Substitutions in an antibody Fv against a DOD-type homing endonuclease domain-containing protein

Target sequence: MFPQHGPGRKHLRKIELTDWQREIVAKYPEQLLRGLFHSDGCRFVNWASKPGRDKRYYYVRYLFSNKSDDIRNILTDALDLLGIAWRRPRWDHIAVSRKDAVGVLDGFVGPKS

Starting Fv: VH: QVQLQESGPGLVKPSETLSLTCTVSGFLVSDHAWHWVRQAPGKGLEWLGVILYRGNTYYNTPFTSRLTISVDTSKNQFSLKLSSVTAADTAVYYCARQDNQYFDHWGQGTLVTVSS VL: EIVLTQSPDFQSVTPKEKVTITCRASQSIGTVLHWYQQKPDQSPKLLIKHASELASGIPSRFSGSGSGTDFTLTINSLEAEDAATYYCQQHVRFPITFGQGTKLEIK

Folding the sequences together gives this model.
Amino acid sequence: MFPQHGPGRKHLRKIELTDWQREIVAKYPEQLLRGLFHSDGCRFVNWASKPGRDKRYYYVRYLFSNKSDDIRNILTDALDLLGIAWRRPRWDHIAVSRKDAVGVLDGFVGPKS
Amino acid sequence: QVQLQESGPGLVKPSETLSLTCTVSGFLVSDHAWHWVRQAPGKGLEWLGVILYRGNTYYNTPFTSRLTISVDTSKNQFSLKLSSVTAADTAVYYCARQDNQYFDHWGQGTLVTVSS
Amino acid sequence: EIVLTQSPDFQSVTPKEKVTITCRASQSIGTVLHWYQQKPDQSPKLLIKHASELASGIPSRFSGSGSGTDFTLTINSLEAEDAATYYCQQHVRFPITFGQGTKLEIK
């Protein structure tokens, strides 16, 4: 059981990409992801604690913030095309948090240093 | 258990449209990206295209003018139409489920022969 | 388009031997390279994902390695049931492409 779309109601969004947007996503999805995350996203290390434990557990995530439906749809189509799981924590945010998905993104995007 | 089953005519005349359906069981077709891959007799695997969660489709370049992939959520199926076929389109056609960047489930394949 | 070139195209092998198959990508694909096994008249079956991770249910005699442009599938002690055609696959750039295949036969 592998969710490609995470929580939220993706099927409620009916905005379709134009032909040129679709062509860009299909031809250069890696470069598109790199550009979008460098412009409107960030990679950071988060942490969490388990109840009853003092130890912190560190994890990496990508977050993308953009109020344009078209730009978010371009991003999520590229992520879906490359099989990178994502979630929508807020209406204008896209997050990639699963360890395997972050690992793939690191190969395309990398830390901003 | 996730199962994928291709169905459709095994023989198609040149210039006509090849039409196949993949029936999905064990998973909702709306939850994944779904692919068509073909294999000409004695040849390797050729990726044809994908339909994504949102319903957008992406096709391999040689097929962009002839290929249509669609989904029917009520029947839990997705379909392939390839127009203007020639003998070069004779192949075993597979449907496949995408997990991450690989295909974790494949249908059994169905041979489609294009012949007069 | 990323071209994947496998070597060899064909190999006749003896049981219990170590077998190595290579896949070379025309440009870097990181570790996003997967291997499939296809027995005659069967559909492909996922063997190795992300260059080196065994897929569920795959025997430990199979292993994979590599990154960038050069990748290797290894069968450490070949069994008769391993006679098949093996394909590498990338999913970094559109279109998705497969290697031309490597056919293994038992001597």
């Amino acid at each position: 059981m592998f969710p490609q779309h995470g929580p939220g109601r993706k099927h409620l969004r009916k905005i379709e990409l134009t032909d040129w947007q679709r062509e860009i996503v299909a031809k250069y999805p890696e470069q598109l992801l790199r550009g979008l995350f460098h412009s409107d996203g960030c990679r950071f290390v988060n942490w969490a604690s388990k109840p009853g434990r003092d130890k912190r557990y560190y994890y990496v995530r990508y977050l993308f913030s953009n109020k344009s439906d078209d730009i978010r749809n371009i991003l999520t189509d590229a992520l879906d095309l490359l099989g990178i799981a994502w979630r929508r924590p807020r209406w204008d945010h896209i997050a990639v948090s699963r360890k395997d998905a972050v690992g793939v993104l690191d190969g395309f995007v990398g830390p901003k240093s | 258990q996730v199962q994928l089953q291709e169905s459709g005519p095994g023989l198609v005349k040149p210039s006509e449209t090849l039409s196949l359906t993949c029936t999905v069981s064990g998973f909702l077709v709306s939850d994944h990206a779904w692919h068509w891959v073909r294999q000409a007799p004695g040849k390797g695997l050729e990726w044809l295209g994908v339909i994504l969660y949102r319903g957008n489709t992406y096709y391999n370049t040689p097929f962009t003018s002839r290929l249509t992939i669609s989904v029917d959520t009520s029947k839990n199926q997705f379909s392939l139409k390839l127009s203007s076929v020639t003998a070069a389109d004779t192949a075993v056609y597979y449907c496949a489920r995408q997990d991450n960047q690989y295909f974790d489930h494949w249908g059994q394949g169905t041979l489609v022969t294009v012949s007069s | 388009e990323i071209v994947l070139t496998q070597s060899p195209d064909f190999q006749s092998v003896t049981p219990k031997e170590k077998v190595t198959i290579t896949c070379r990508a025309s440009q870097s694909i990181g570790t996003v390279l997967h291997w499939y096994q296809q027995k005659p008249d069967q559909s492909p079956k996922l063997l190795i994902k992300h260059a080196s991770e065994l897929a569920s249910g795959i025997p430990s005699r199979f292993s994979g390695s590599g990154s960038g442009t050069d990748f290797t599938l290894t069968i450490n002690s070949l069994e008769a049931e391993d006679a098949a055609t093996y394909y590498c696959q990338q999913h970094v750039r559109f279109p998705i492409t497969f290697g031309q295949g490597t056919k293994l036969e038992i001597k």

The target is a DOD-type homing endonuclease domain-containing protein from Actinomycetes, possibly just one domain of it. The site is mostly helical, with Arg22, Val25, Ala26 and Glu30 on one stretch and Asn73, Asp77, Asp80, Leu81 and Leu82 on another, so acidic and hydrophobic side chains lie close together. At the start, CDR-H2 covers the area around Asp77, CDR-H3 reaches Asp80 and Leu82, and CDR-L3 meets Ala26, Glu30 and Leu81.

Binder residues are marked heavy or light, and all others belong to the target. Numbering runs sequentially along each chain, without an antibody scheme. Every structure and outcome here is a computed prediction, not a laboratory measurement. Each candidate is made from the best design so far, the baseline, and compared with it.

1. When heavy leucine 52 to tryptophan and heavy tyrosine 53 to threonine are introduced together, predicted binding is weakened. In the baseline's CDR-H2, heavy Leu52 rests against Asp77, Asp80 and Leu81, and heavy Tyr53 against His5. The candidate cannot be placed reliably, so its contacts are unknown. Tryptophan may be too bulky here, but the two substitutions cannot be judged separately. Both are dropped.

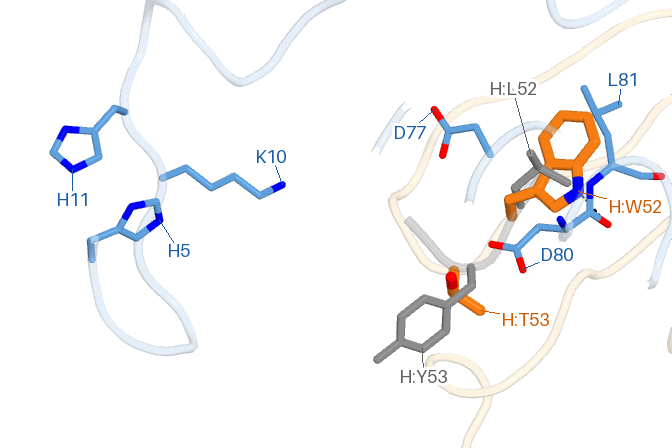
Heavy leucine 52 to tryptophan and tyrosine 53 to threonine, with old side chains in gray, new ones in orange, and target residues including His5, Asp77, Asp80 and Leu81 in blue. In every panel, a dashed line is a polar contact in that particular model; the text counts only contacts that most of the models share.

2. Once heavy tyrosine 53 is changed to arginine, the predicted interaction is strengthened. The ring's contact with His5 gives way to a salt bridge with Asp80 and packing against Trp86, and light Arg93 gains packing against Glu30. Two hydrogen bonds disappear, from heavy Arg54 to the Ile15 backbone and from heavy Tyr58 to Asp77. A long, positive side chain probably suits this acidic patch well enough to outweigh those losses. This becomes the baseline.

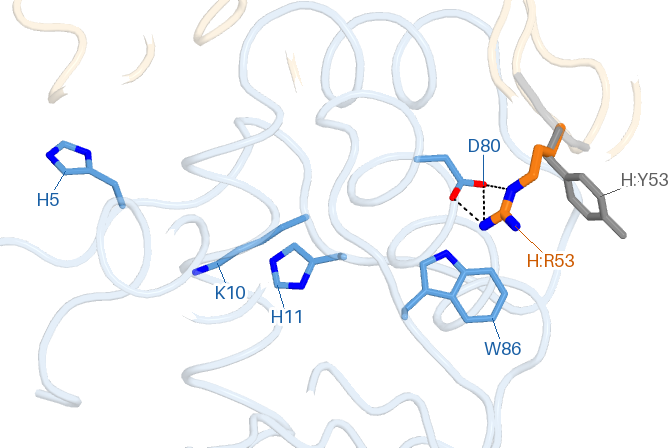
Heavy tyrosine 53 to arginine, with target His5, Asp80 and Trp86.

3. Switch heavy arginine 54 to tyrosine and the Fv ends up a much weaker predicted binder. Heavy Arg54 lies against Asn73 and forms a salt bridge with Asp77. There is no trustworthy structure for the tyrosine version, but a neutral ring cannot replace that charge pair, which is a likely reason for the drop. The arginine stays.

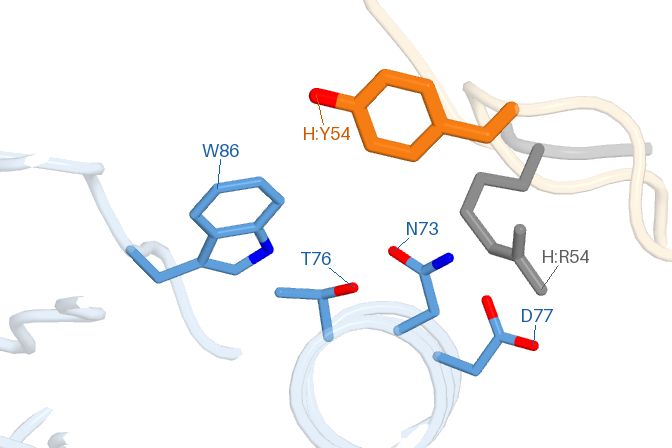
Heavy arginine 54 to tyrosine, with target Asn73, Thr76, Asp77 and Trp86.

4. Heavy leucine 52 to threonine with heavy glutamine 101 to threonine: predicted to be a much worse binder. Heavy Leu52 normally covers Asp77, Asp80 and Leu81, while heavy Gln101 in CDR-H3 touches Leu82. Threonine is shorter than either and might leave gaps at both places, though the modelled complex is too uncertain to show this. Neither substitution is kept.

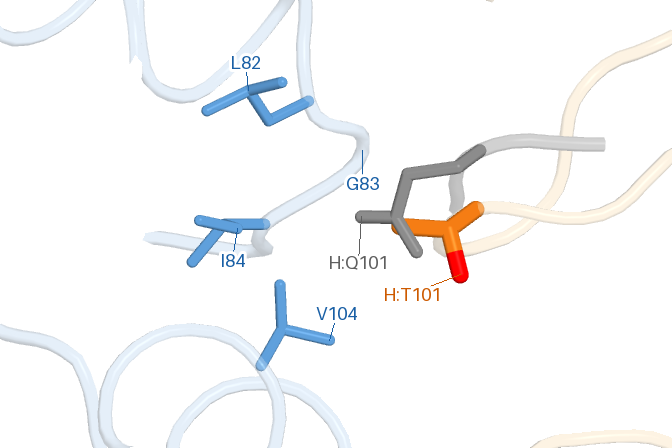
Heavy glutamine 101 to threonine, with target Leu82, Gly83, Ile84 and Val104.

5. When heavy glutamine 101 to tryptophan is introduced, predicted binding is essentially unchanged. Where glutamine leans on Leu82, tryptophan hydrogen bonds to that residue's backbone and spreads over Gly83, Ile84, Asp100, Ala101 and Val104. Heavy Arg54 regains its bond to Ile15 and heavy Asn56 meets Leu17, while heavy Arg53 leaves Trp86. The contacts do not explain why so much extra packing brings no gain. The baseline stands.

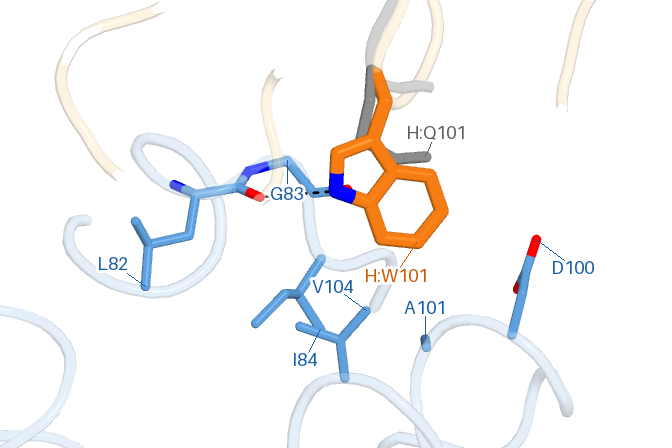
Heavy glutamine 101 to tryptophan, with the old binder laid onto the new pose near target Leu82, Ile84, Asp100 and Val104.

6. Once heavy asparagine 100 is changed to serine, the predicted interaction stays at the baseline's level. This CDR-H3 asparagine only grazes Leu82, Gly83 and the target's Asp100, whereas serine hydrogen bonds to that aspartate. Heavy Arg54 also adds contacts with Ile15 and Asn73. New polar bonds may only repay the cost of displacing water. The serine is not kept.

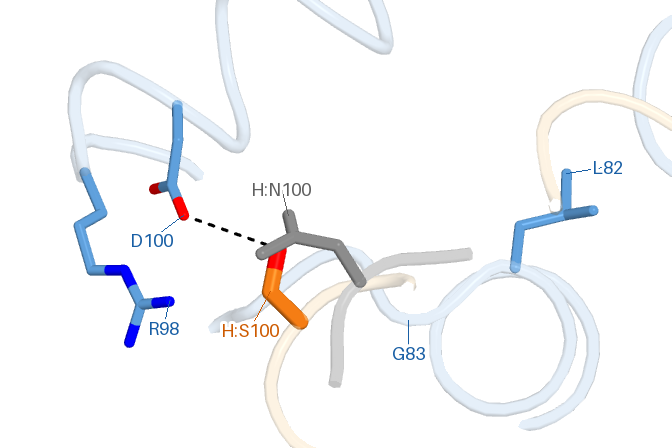
Heavy asparagine 100 to serine, with target Leu82, Gly83, Arg98 and Asp100.

7. Switch heavy asparagine 100 to methionine and the Fv is expected to bind much like the baseline. The longer, nonpolar side chain replaces glancing contacts with packing against target Asp100 and Ala101, and the bond from heavy Arg54 to Ile15 returns. Since serine and methionine fare alike, side-chain identity seems to matter little here. The asparagine stays.

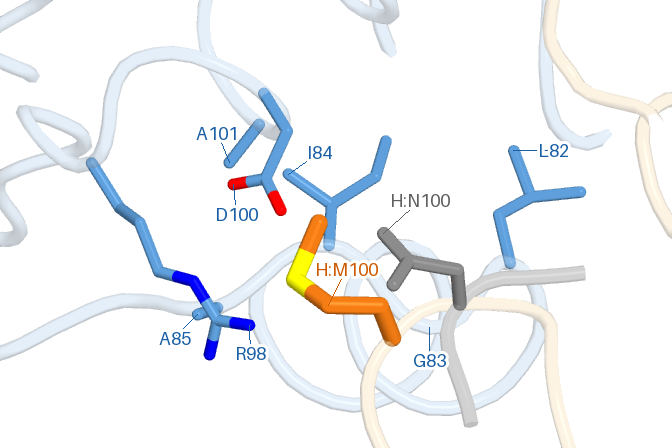
Heavy asparagine 100 to methionine, with target Leu82, Gly83, Asp100 and Ala101.

8. Light phenylalanine 94 to tryptophan: predicted to be a neutral change. In CDR-L3, light Phe94 sits against Ala26 and Leu81. Tryptophan keeps both contacts and reaches Pro29, while heavy Arg54 and heavy Tyr58 recover their hydrogen bonds to Ile15 and Asp77, respectively. A larger ring apparently fits without offering any advantage, and the baseline is unchanged.

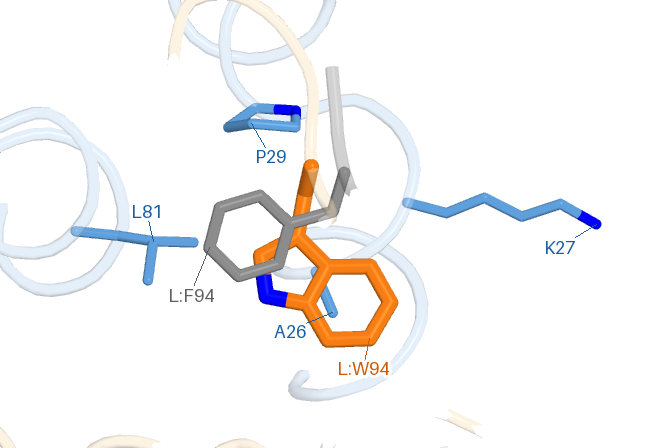
Light phenylalanine 94 to tryptophan, with target Ala26, Pro29 and Leu81.

9. When heavy leucine 52 to tryptophan and heavy glutamine 101 to threonine are introduced together, predicted binding is greatly weakened. The original residues contact Asp77, Asp80, Leu81 and Leu82 between them, and their replacements cannot be positioned with confidence. Candidates 1, 4 and 9 all remove heavy Leu52, suggesting that its size and shape matter. Each carries a second substitution, however, and the two larger drops share heavy Thr101, so blame remains unassigned. The baseline stands.

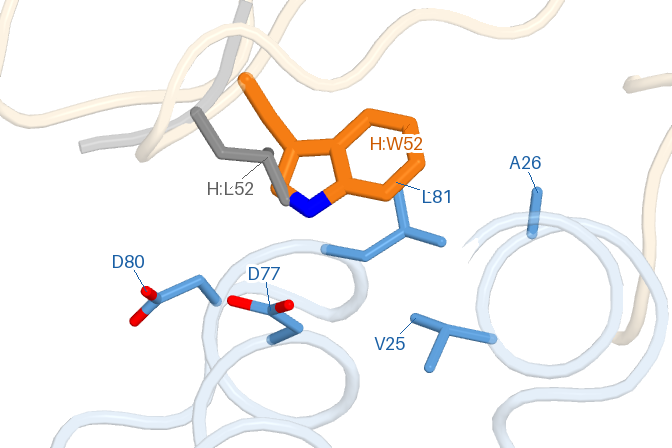
Heavy leucine 52 to tryptophan, with target Val25, Ala26, Asp77, Asp80 and Leu81.

10. Once light phenylalanine 94 is changed to leucine, the predicted interaction is greatly strengthened. Leucine retains the packing against Ala26 and Leu81, and its backbone now hydrogen bonds to the backbone of Ala26. Elsewhere, heavy Arg54 bonds to Ile15 and settles against Asp77, the heavy Thr57 backbone bonds to Arg22, and light Arg93 loses its packing against Glu30. A plausible reading is that a smaller aliphatic side chain lets the main chain seat better than either aromatic ring does. This becomes the baseline.

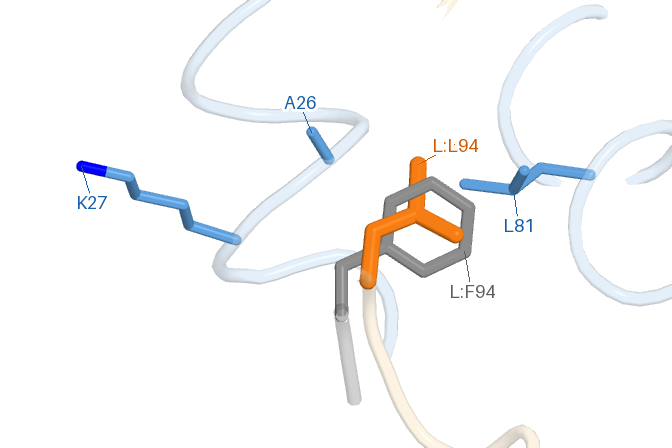
Light phenylalanine 94 to leucine, with target Ala26, Lys27 and Leu81.

11. Switch heavy asparagine 56 to threonine and the Fv is predicted to bind about as well as the baseline. Both residues hydrogen bond to Asp77 from CDR-H2, so either small polar side chain seems able to do the job. The asparagine is retained.

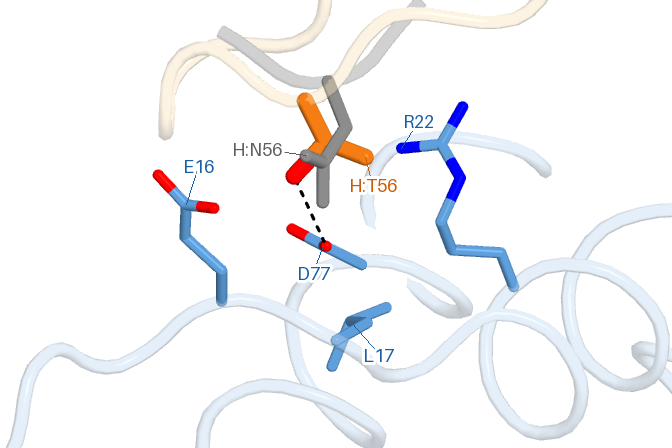
Heavy asparagine 56 to threonine, with target Leu17, Arg22 and Asp77.

12. Heavy threonine 57 to alanine with light valine 92 to tyrosine: expected to make little difference to binding. Heavy position 57 bonds to Arg22 through its backbone, which alanine also does. Light Val92 only brushes Pro29, Glu30 and Leu82, whereas tyrosine hydrogen bonds to Glu30 and lies against Phe108. Light Arg93 loses its salt bridge to Glu30, which may offset those gains. Neither substitution is carried forward.

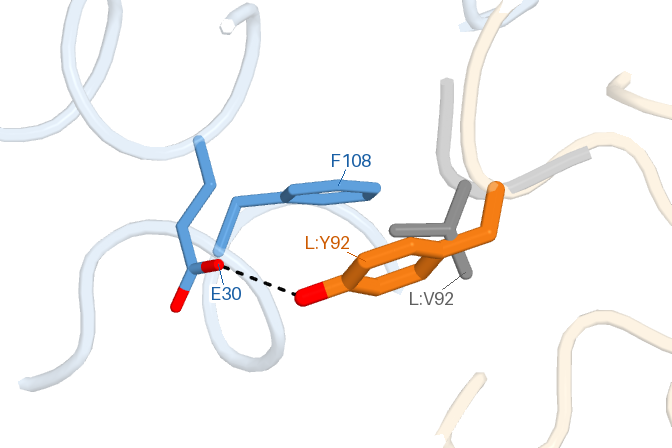
Light valine 92 to tyrosine, with target Glu30 and Phe108.

13. When heavy glutamine 98 to valine and light valine 92 to lysine are introduced together, predicted binding is greatly improved. Heavy Gln98 hydrogen bonds to the backbones of Asp80 and Leu81, while its replacement merely skims Leu81, Leu82 and Gly83. Light Lys92 turns a marginal contact into packing and a salt bridge with Glu30, as light Arg93 gives up that bridge and its contact with Pro29. Heavy Leu52 gains packing against Asp80, and heavy Asp99 pairs with target Arg98, although it also approaches the like-charged Asp100. Lysine may be better placed to meet Glu30, or valine may let CDR-H3 resettle, but neither is tested alone. Both enter the baseline.

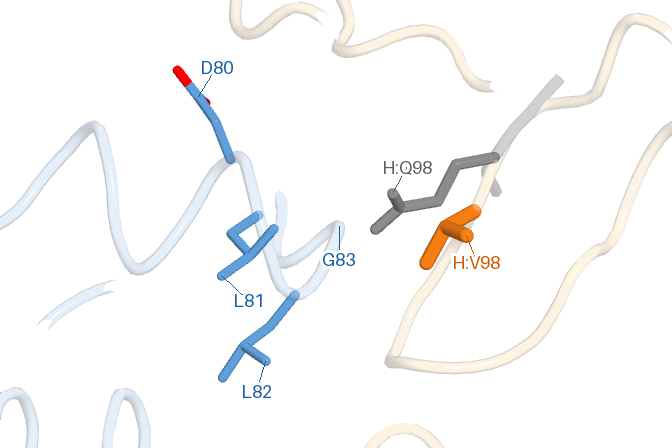
Heavy glutamine 98 to valine, with target Asp80, Leu81, Leu82 and Gly83.

14. Once light leucine 94 is changed to isoleucine, the predicted interaction is preserved. Isoleucine makes the same backbone bond to Ala26 and the same contacts with Ala26 and Leu81, although light Arg93 slips off Tyr28. This fits a preference for a medium-sized aliphatic residue, whatever its branching. The leucine stays.

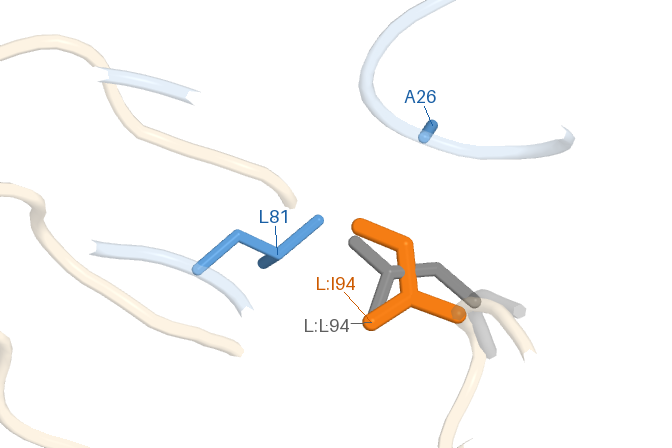
Light leucine 94 to isoleucine, with target Ala26 and Leu81.

15. Switch heavy aspartate 99 to tyrosine and modelled binding ends up level with the baseline. This CDR-H3 aspartate has a salt bridge to target Arg98 but sits near the negative Asp100. Tyrosine hydrogen bonds to both and rests against Asp100, while heavy Leu52 loses its packing against Asp80. Removing an attraction and a repulsion together may roughly balance out. The substitution is not kept.

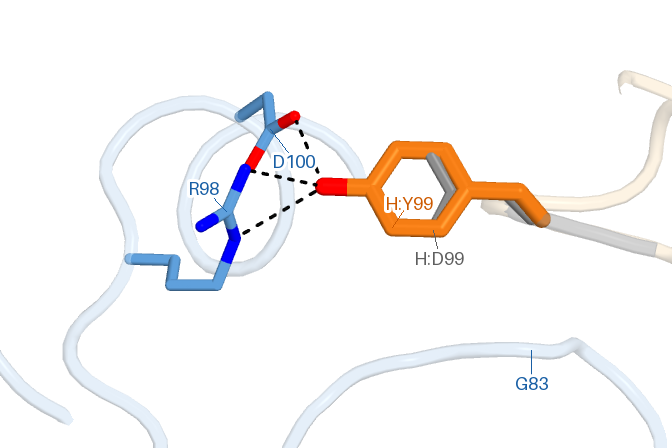
Heavy aspartate 99 to tyrosine, with target Gly83, Arg98 and Asp100.

16. Heavy threonine 57 to leucine with heavy aspartate 99 to phenylalanine: predicted to be about neutral. The backbone bond to Arg22 again survives a change of side chain. Phenylalanine trades the aspartate's charge interactions for packing against target Asp100. Heavy Asn100 loses its hydrogen bond to that residue and heavy Leu52 comes away from Asp80, with no evident net cost. The baseline stands.

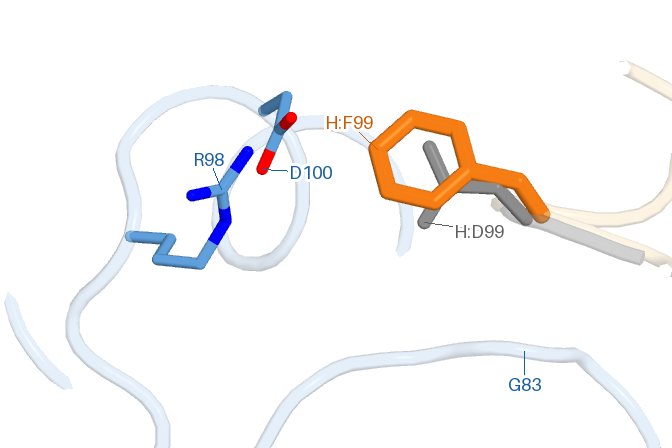
Heavy aspartate 99 to phenylalanine, with target Gly83, Arg98 and Asp100.

17. When heavy aspartate 99 to threonine is introduced, predicted binding is essentially unchanged. Threonine makes only faint contact with Leu82 and Gly83, and has neither the bridge to Arg98 nor the repulsion from Asp100. With so little replacing them, those two interactions probably add up to almost nothing. The aspartate stays.

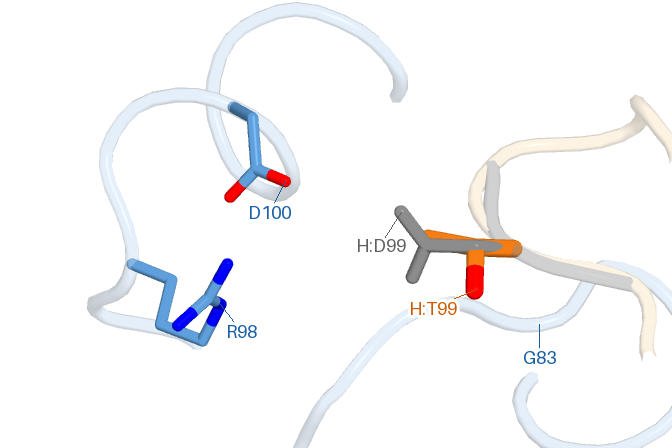
Heavy aspartate 99 to threonine, with target Gly83, Arg98 and Asp100.

The best design overall is candidate 13, which carries heavy tyrosine 53 to arginine, heavy glutamine 98 to valine, light valine 92 to lysine and light phenylalanine 94 to leucine. It is predicted to bind far better than the starting Fv, and its interface is modelled with confidence.

Final Fv: VH: QVQLQESGPGLVKPSETLSLTCTVSGFLVSDHAWHWVRQAPGKGLEWLGVILRRGNTYYNTPFTSRLTISVDTSKNQFSLKLSSVTAADTAVYYCARVDNQYFDHWGQGTLVTVSS VL: EIVLTQSPDFQSVTPKEKVTITCRASQSIGTVLHWYQQKPDQSPKLLIKHASELASGIPSRFSGSGSGTDFTLTINSLEAEDAATYYCQQHKRLPITFGQGTKLEIK

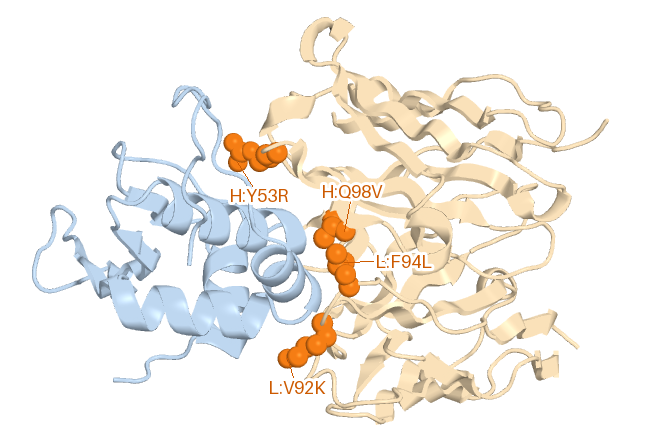
The whole final complex, with the target in pale blue, the binder in pale orange and the side chains that differ from the start as orange spheres.

For this target, the predictions favor positive side chains facing the acidic helical surfaces: heavy Arg54 at Asp77, heavy Arg53 at Asp80 and Trp86, and light Lys92 at Glu30. In the final model, heavy Arg53 contacts Asp80 without a salt bridge, and the benefit of light Lys92 is seen only together with the small, nonpolar heavy Val98.

Around Ala26 and Leu81, they favor medium-sized aliphatic residues, meaning leucine or isoleucine at light 94 and, less certainly, leucine at heavy 52. Supporting contacts come from a small hydrogen-bonding residue at heavy 56, from heavy Tyr58 lying across Arg22, Val25 and Ala26, and from light His91 and Arg93 bonding to the target's backbone. Heavy 101, beside Leu82, accepts glutamine or tryptophan, while heavy 57, 99 and 100 tolerate every replacement tried.

The predictions argue against giving up the charge at heavy 54, placing an aromatic ring at light 94, or replacing heavy Leu52, especially alongside threonine at heavy 101. Extra contacts alone are a poor guide, since several bulkier side chains touch more of the target without improving predicted binding.